The target is the Glyoxalase/fosfomycin resistance/dioxygenase domain-containing protein.

Target sequence: MSKPETVDEKQAAPMAPFHLAVPVHSMKEAKHFYGTILALQEGHGTTQYQIYNMWGHQLVIHDAGPTYRCLDLPVAHDEIPMPHFGVCLSVPEFQWLAKHLTTQRVTFHIKPHVRYEGTHGEQWKMFLKDPSGNNLEFKALRDATKLLAKYDV

Starting binder, the first working design: GEEEREENRKIAKELDELEEKSAHELDRLIKELHKEGIITEEEKEELFSQQAALVINADNLKDYSRDIKIAKEIAEKGFNKFREKLEAFR

Computed backbone of the complex, before any changes:
């Protein structure tokens, strides 16, 4: 089998989208949260699951029945809930979403805030819970190239 | 226990404050070295890139480490080592 053509001869392939499925206790409440509050575009769905476009990644919510609740695992200082999922946005996207969620009167688990403001390490974070207690984190780095950066201490 | 969790929250708060103060101190020092003509524009940009990587990883240490006392020690060492590197330019 011949070697594939070089990337220089064709448009670079897009990054593979991430995929996540999470349980929810009420499809009605979850569809309101993900589709209206978070304003995500809906894909295919039924009464038992719904696909969402989460900034180009696939999120699927699954009906897990009315008793499902996500329980936070303890961490060292009890601030960051685990498990959690989300997207690293651009700063303008983060700021738009934070303003939108505030207008929607969302109760944040950790309010939108900035760290190291004005430095090259500036970052923004917020945490919120869906109606089942699943944890979402949105963050933004001033310098997105640092997403996987290492520092040798 | 609840006493241990409360102590860890105190340490995490101390670390959060240290990280914020230290990040701004390093940012200021890099700018000063450049303004004084001690480092080139290229060196300044590289040091800013290293400082960004340091503070982002220090924040991850605070947020994700099970042992917050060890995380604080590691972060302090990292900030001190970087500060020493900057002072060595003088």

Every structure and outcome here is computed, not measured, so experiments might show different effects on binding.

## Mutant 1: A23G + D27G + I56T + K62R

On the binder's helix 1, Ala23 packs against target Tyr116 and Asp27 against target Thr119. On helix 2, Ile56 covers target Leu141 and Lys146, while Lys62 makes a backbone H-bond to target His77, its positive charge near target Arg115.

Engineered into the working design, these four edits are predicted to loosen binding, so the working design stays as it is. Gly23 and Thr56 keep only slight contact, and Gly27 has none. Arg62 keeps its backbone bond but sits near both Arg115 and Lys125. Lost side-chain surface probably contributes, though no single edit can be blamed.

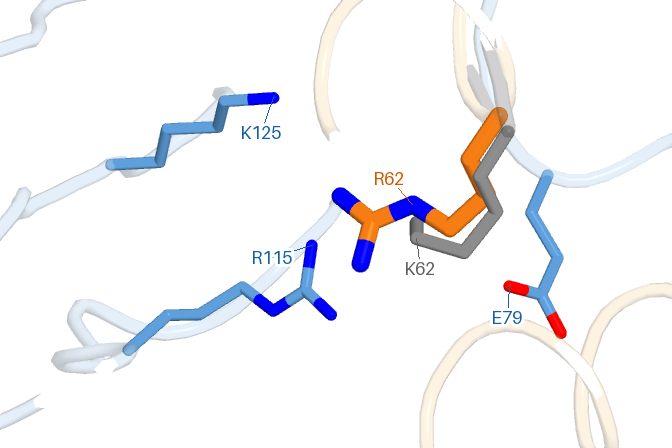
K62R, with the old side chain in gray, the new one in orange, and target residues Glu79, Arg115 and Lys125 in blue. Only one of the repeated predictions is pictured each time, with dashes for its possible hydrogen bonds; the discussion ignores those that don't recur across predictions.

## Mutant 2: N57V

Asn57, on helix 2, uses its side chain to H-bond the backbone of target Ala149.

The modelled effect on target engagement is an improvement, and N57V is carried forward. Val57 gives up that H-bond and packs against target Lys150 and Tyr151 instead. Nearby, binder Asp59 gains an H-bond to target Tyr116, while Val55 loses its backbone bond there. A nonpolar side chain probably suits the surface offered by Lys150 and Tyr151.

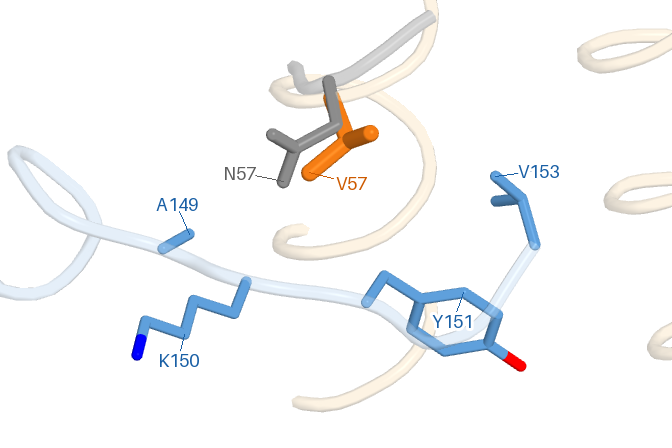
N57V beside target residues Ala149, Lys150, Tyr151 and Val153.

## Mutant 3: D63E

Asp63, on helix 2, packs against target Ile80 and forms a salt bridge with target Lys125.

With D63E applied, binding is presumably maintained, and the working design does not change. Glu63 keeps both contacts, though its negative charge now lies near target Glu137. Binder Arg9 also picks up a salt bridge with target Asp78. The likely reason for so little change is that both side chains carry the same charge.

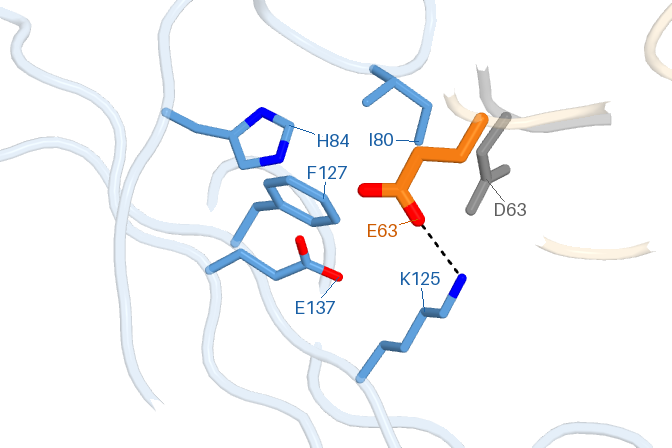
D63E among target residues Ile80, Lys125 and Glu137.

## Mutant 4: A12V + D16S + A23I

All three positions are on helix 1. Ala12 packs against target His77, Asp16 holds target Arg115 through a salt bridge and a backbone H-bond, and Ala23 packs against target Tyr116.

Compared with the working design, this mutant is predicted to have reduced affinity, and it is set aside. Val12 still touches His77, and Ile23 reaches Thr119 as well as Tyr116, but Ser16 has no steady contact. Losing the hold on Arg115 may explain the result, although the three edits are not separated.

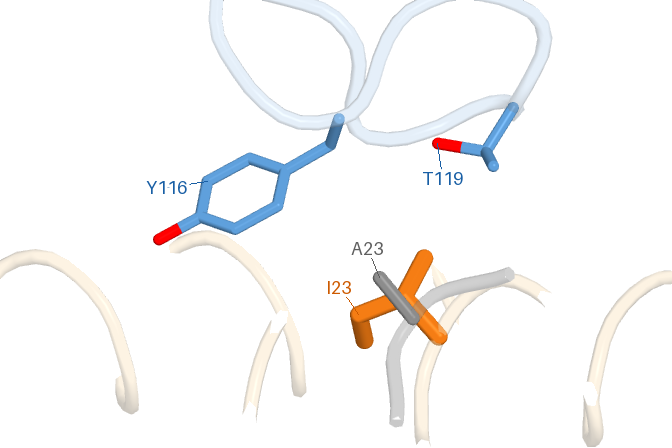
A23I facing target residues Tyr116 and Thr119.

## Mutant 5: R9K + F48A + K62T + R66M

Arg9, on helix 1, only grazes target His77 and Asp78. On helix 2, Phe48 packs against target His120, and Lys62 makes its backbone bond to His77 near Arg115. Arg66, in the following loop, lightly touches target Pro74 and Ala76.

Taken together, these edits appear binding-neutral in the model, and the working design stands. Lys9 forms a salt bridge with Asp78, Ala48 still meets His120, Thr62 keeps the backbone bond without the nearby like charge, and Met66 packs against Val75. Small gains may be offsetting the smaller side chain at 48.

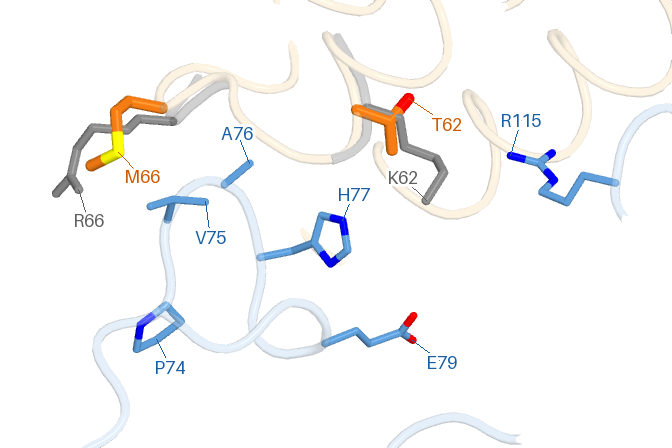
K62T and R66M near target residues Val75, Ala76, His77 and Arg115.

## Mutant 6: A12Q + I56Q + G78F

Ala12 packs against target His77, and Ile56 against target Leu141. Gly78, on helix 3, hardly meets target Val153.

Here the three edits are examined together, and predicted binding is essentially unaffected; none is kept. Gln12 still covers His77. Gln56 adds an H-bond to target Gln123 and contact with Ala149, while Phe78 packs against Tyr151 and Val153. Binder Ile74 loses its own contact with Val153, which may cancel part of the gain.

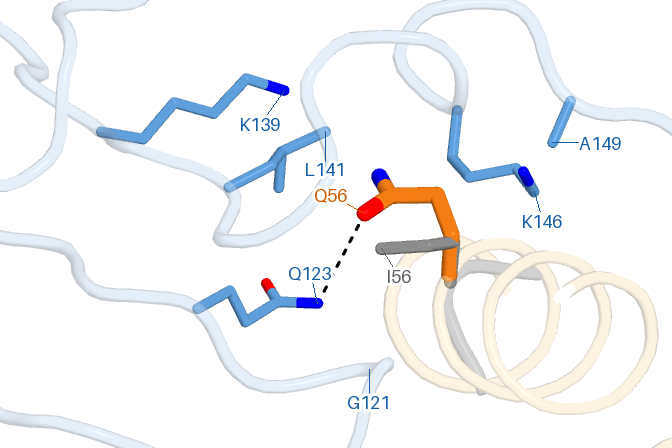
I56Q among target residues Gln123, Leu141 and Ala149.

## Mutant 7: E20D + F48N + A52L

Glu20, on helix 1, packs against target Tyr116 and H-bonds its backbone through the side chain. On helix 2, Phe48 packs against target His120, and Ala52 sits against His120 and Lys146.

In the working design, this combination is predicted to loosen binding severely, and it is dropped. Asp20 scarcely reaches Tyr116. Asn48 still meets His120, but Leu52 trades His120 for Gly121. Asp59 loses its H-bond to Tyr116. The shorter acid at 20 and the bulkier residue at 52 are both plausible causes, and this mutant cannot separate them.

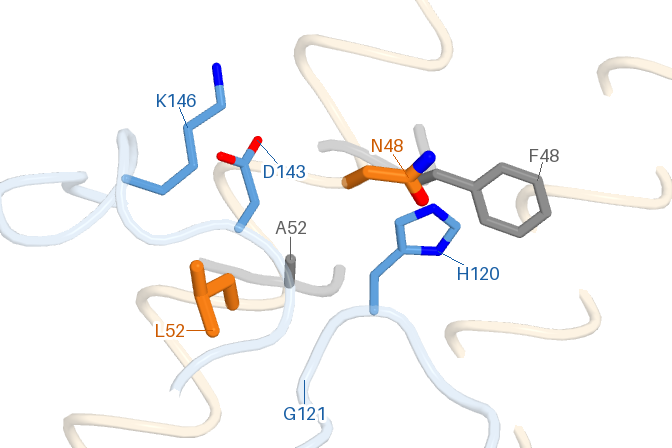
A52L and F48N near target residues His120, Gly121 and Lys146.

## Mutant 8: F48E + Q50F + A52I

These helix 2 residues begin with Phe48 on target His120, Gln50 just brushing target Tyr151, and Ala52 against His120 and Lys146.

The modelled effect on target engagement is a large reduction, so the working design remains. Yet Glu48 and Ile52 keep their predecessors' contacts, and Phe50 packs against Tyr151 and Asp152. Elsewhere, Val57 loses Lys150 and Asp59 loses its H-bond to Tyr116. Extra bulk at 52 may crowd the interface, but the contacts don't settle it.

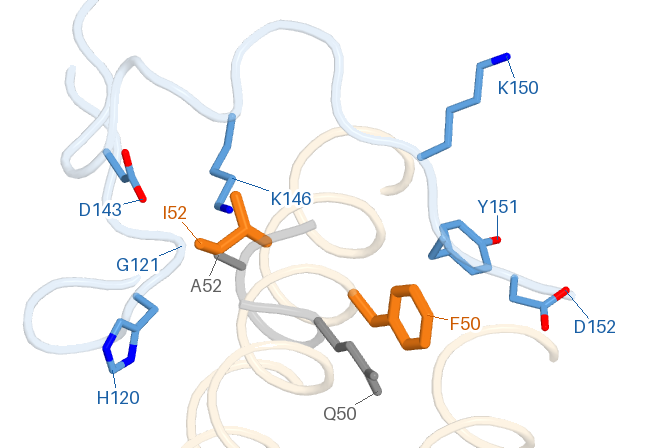
A52I and Q50F near target residues His120, Lys146, Tyr151 and Asp152.

## Mutant 9: A23L + I74V + F82I

Ala23 packs against target Tyr116. On helix 3, Ile74 covers target Val153 and Phe82 packs against target Tyr151.

With these edits applied, binding is presumably much reduced, and none is retained. Leu23 and Val74 keep their contacts, but Ile82 barely touches Tyr151. On helix 1, Asp16 loses its backbone bond to Arg115, and Glu20 its H-bond to the Tyr116 backbone. The larger Leu23 may disturb its neighbors, though its effect is not isolated.

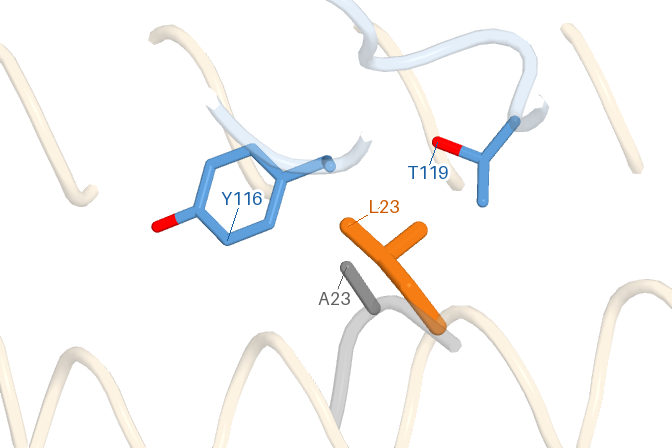
A23L beside target residues Tyr116 and Thr119.

## Mutant 10: A53S + I56V + K62H

All three lie on helix 2. Ala53 packs against target Lys146, Ile56 against target Leu141, and Lys62 pairs a backbone bond to His77 with a positive charge near Arg115.

Compared with the working design, this mutant is predicted to have enhanced affinity, and it becomes the new working design. Ser53 H-bonds Lys146, Val56 packs against Ala149, and His62 keeps the backbone bond without the flagged like charge. Ser49 gains a backbone bond to Lys146. Better polar pairing with Lys146 may help, but credit belongs to the set.

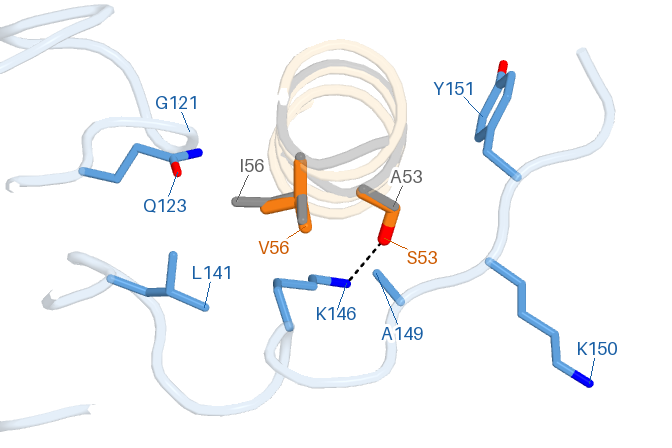
I56V and A53S near target residues Leu141, Lys146 and Ala149.

## Mutant 11: Q50E

Gln50, on helix 2, makes only slight contact with target Tyr151.

Taken on its own, Q50E appears binding-neutral in the prediction, and it is not carried forward here. Glu50 H-bonds Tyr151 and packs against it. Binder Lys81 also gains a side-chain H-bond to the backbone of target Asp152, while Phe82 loses Tyr151. That lost aromatic contact may offset the gains.

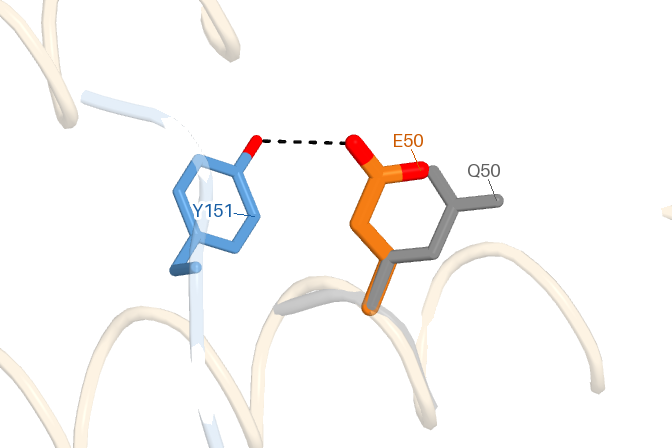
Q50E facing target residue Tyr151.

## Mutant 12: A52L + S53R + S65P

Ala52 packs against target His120 and Lys146, and Ser53 H-bonds Lys146. Ser65, in the loop after helix 2, lightly touches target Val75 and Ala76.

Here the three edits are examined together, and predicted binding is greatly diminished; the working design holds. Leu52 leaves His120 for Gly121 and Asp143. Arg53 packs against Lys146 and Ala149, and Pro65 still makes only light contact. Asp59 loses Tyr116. Placing Arg53's positive charge beside Lys146 is probably unfavorable, but Leu52 may matter as much.

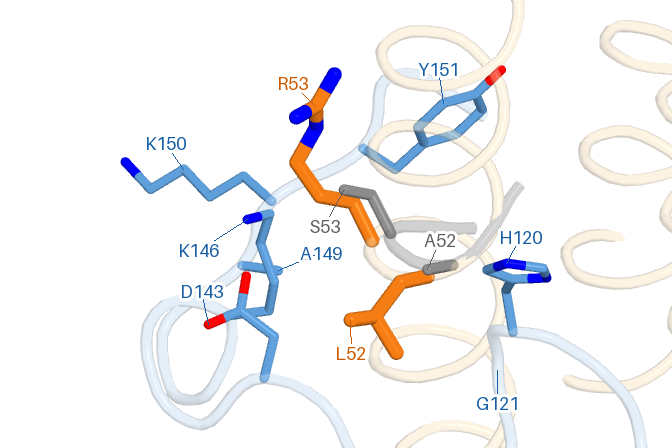
S53R and A52L among target residues His120, Gly121, Asp143, Lys146 and Ala149.

## Mutant 13: D16S + D27E + Q50E + K81R

On helix 1, Asp16 forms a salt bridge with target Arg115, and Asp27 packs against target Thr119. Gln50 grazes target Tyr151, and Lys81, on helix 3, grazes target Asp152.

Engineered into the working design, this set is predicted to tighten binding, and all four edits are carried forward. Ser16 H-bonds Arg115, partly through its backbone. Glu27 keeps Thr119 and H-bonds His120, including its backbone. Glu50 H-bonds Tyr151, and Arg81's side chain bonds the Asp152 backbone. These added polar contacts likely help, though their shares are unknown.

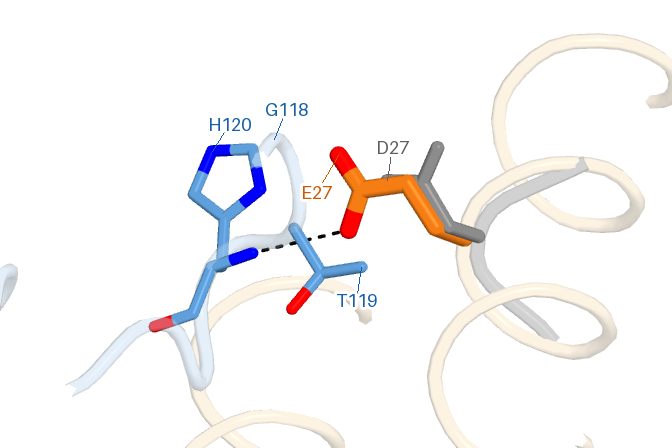
D27E near target residues Gly118, Thr119 and His120.

## Mutant 14: E19P + A52W + L54F + S65N

Glu19, on helix 1, forms a salt bridge with target Arg115 and both H-bonds and packs against Tyr116. Ala52 sits on His120 and Lys146, Leu54 packs against Tyr151, and Ser65 brushes Val75 and Ala76.

The modelled effect on target engagement is a large reduction, and the working design is unchanged. Pro19 keeps only the packing. Trp52 spreads across several residues, including Arg142 and Asp143, and H-bonds the His120 backbone. Phe54 still covers Tyr151, and Asn65 just touches Ala76. Losing the acid at 19 is one likely cause among four edits.

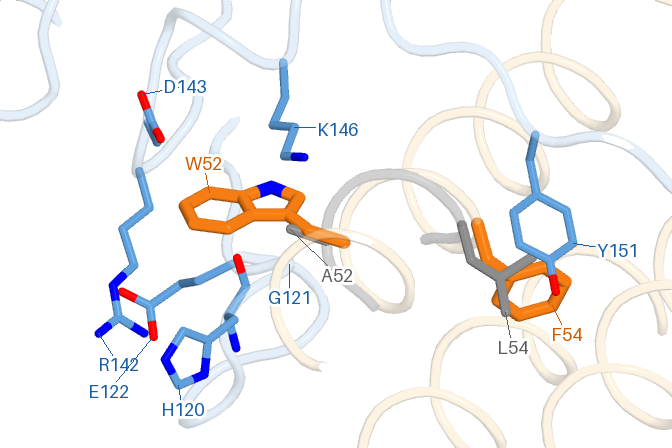
A52W and L54F near target residues His120, Arg142, Asp143, Lys146 and Tyr151.

## Mutant 15: A52K

Ala52, on helix 2, packs against target His120 and Lys146.

With A52K applied, binding is presumably reduced, and Ala52 stays. Lys52 keeps both contacts and adds a salt bridge with target Asp143, while binder Arg66 loses Val75. A second positive charge close to Lys146 may outweigh the new salt bridge.

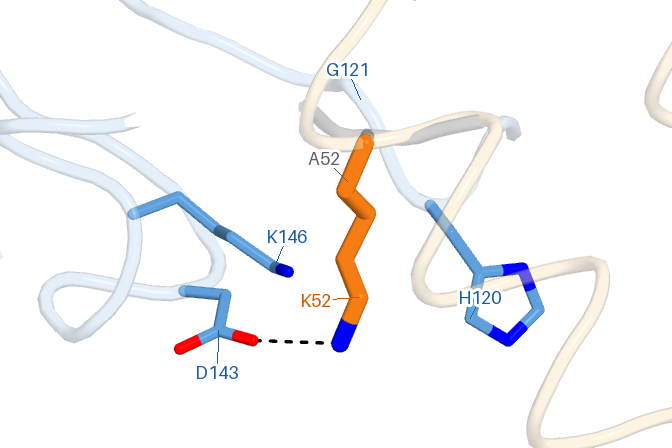
A52K among target residues His120, Asp143 and Lys146.

## Mutant 16: E19S + A23S + E50I + F82L

Glu19 holds target Arg115 and Tyr116, Ala23 packs against Tyr116, Glu50 H-bonds and packs against Tyr151, and Phe82 barely meets Tyr151.

Compared with the working design, this mutant is predicted to have reduced affinity, and it is not adopted. Ser19 keeps only its packing on Tyr116. Ser23 adds an H-bond to Thr119, but Ile50 and Leu82 have no steady contact. Replacing two acids that make polar contacts is the likeliest cause, though the edits are not separated.

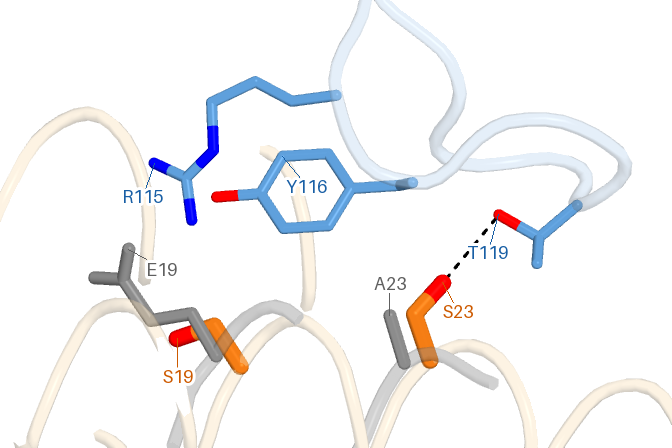
A23S and E19S near target residues Arg115, Tyr116 and Thr119.

## The final design

The best design is Mutant 13, which combines N57V, A53S + I56V + K62H, and D16S + D27E + Q50E + K81R. It is predicted to bind far better than the start.

Final binder sequence: GEEEREENRKIAKELSELEEKSAHELERLIKELHKEGIITEEEKEELFSEQASLVVVADNLHDYSRDIKIAKEIAEKGFNRFREKLEAFR

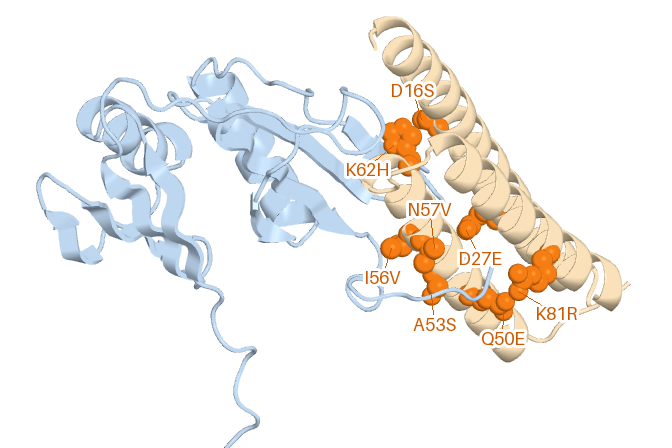
The whole complex, with the target in pale blue, the binder in pale orange, and side chains that differ from the start as orange spheres.

## What this target wants from a binder

The predictions favor two helices carrying most of the interface. On helix 1, they favor acids at 19 and 20 facing Arg115 and Tyr116, and a longer acid at 27 reaching His120. Position 23 seems best left as Ala: Gly, Ser, Ile and Leu all appear in weaker mutants, though never alone. Ser16 appears in one weaker and one stronger mutant, so its value depends on context.

On helix 2, position 52 gives the most consistent warning. Leu, Ile, Trp and Lys all accompany losses, and Lys does so alone, so small Ala is favored beside His120 and Lys146. Position 57 favors nonpolar Val, the clearest single gain. Ser53 suits Lys146, whereas Arg there brings like charge. An acid at 63 meets Lys125, and Asp or Glu serves about equally. Glu50 is neutral alone but part of the best design.

What to avoid is extra bulk at 52, positive charge near Lys146, and loss of the acids that face Arg115 and Tyr116. New contacts alone are a poor guide, since several weaker mutants gain them too.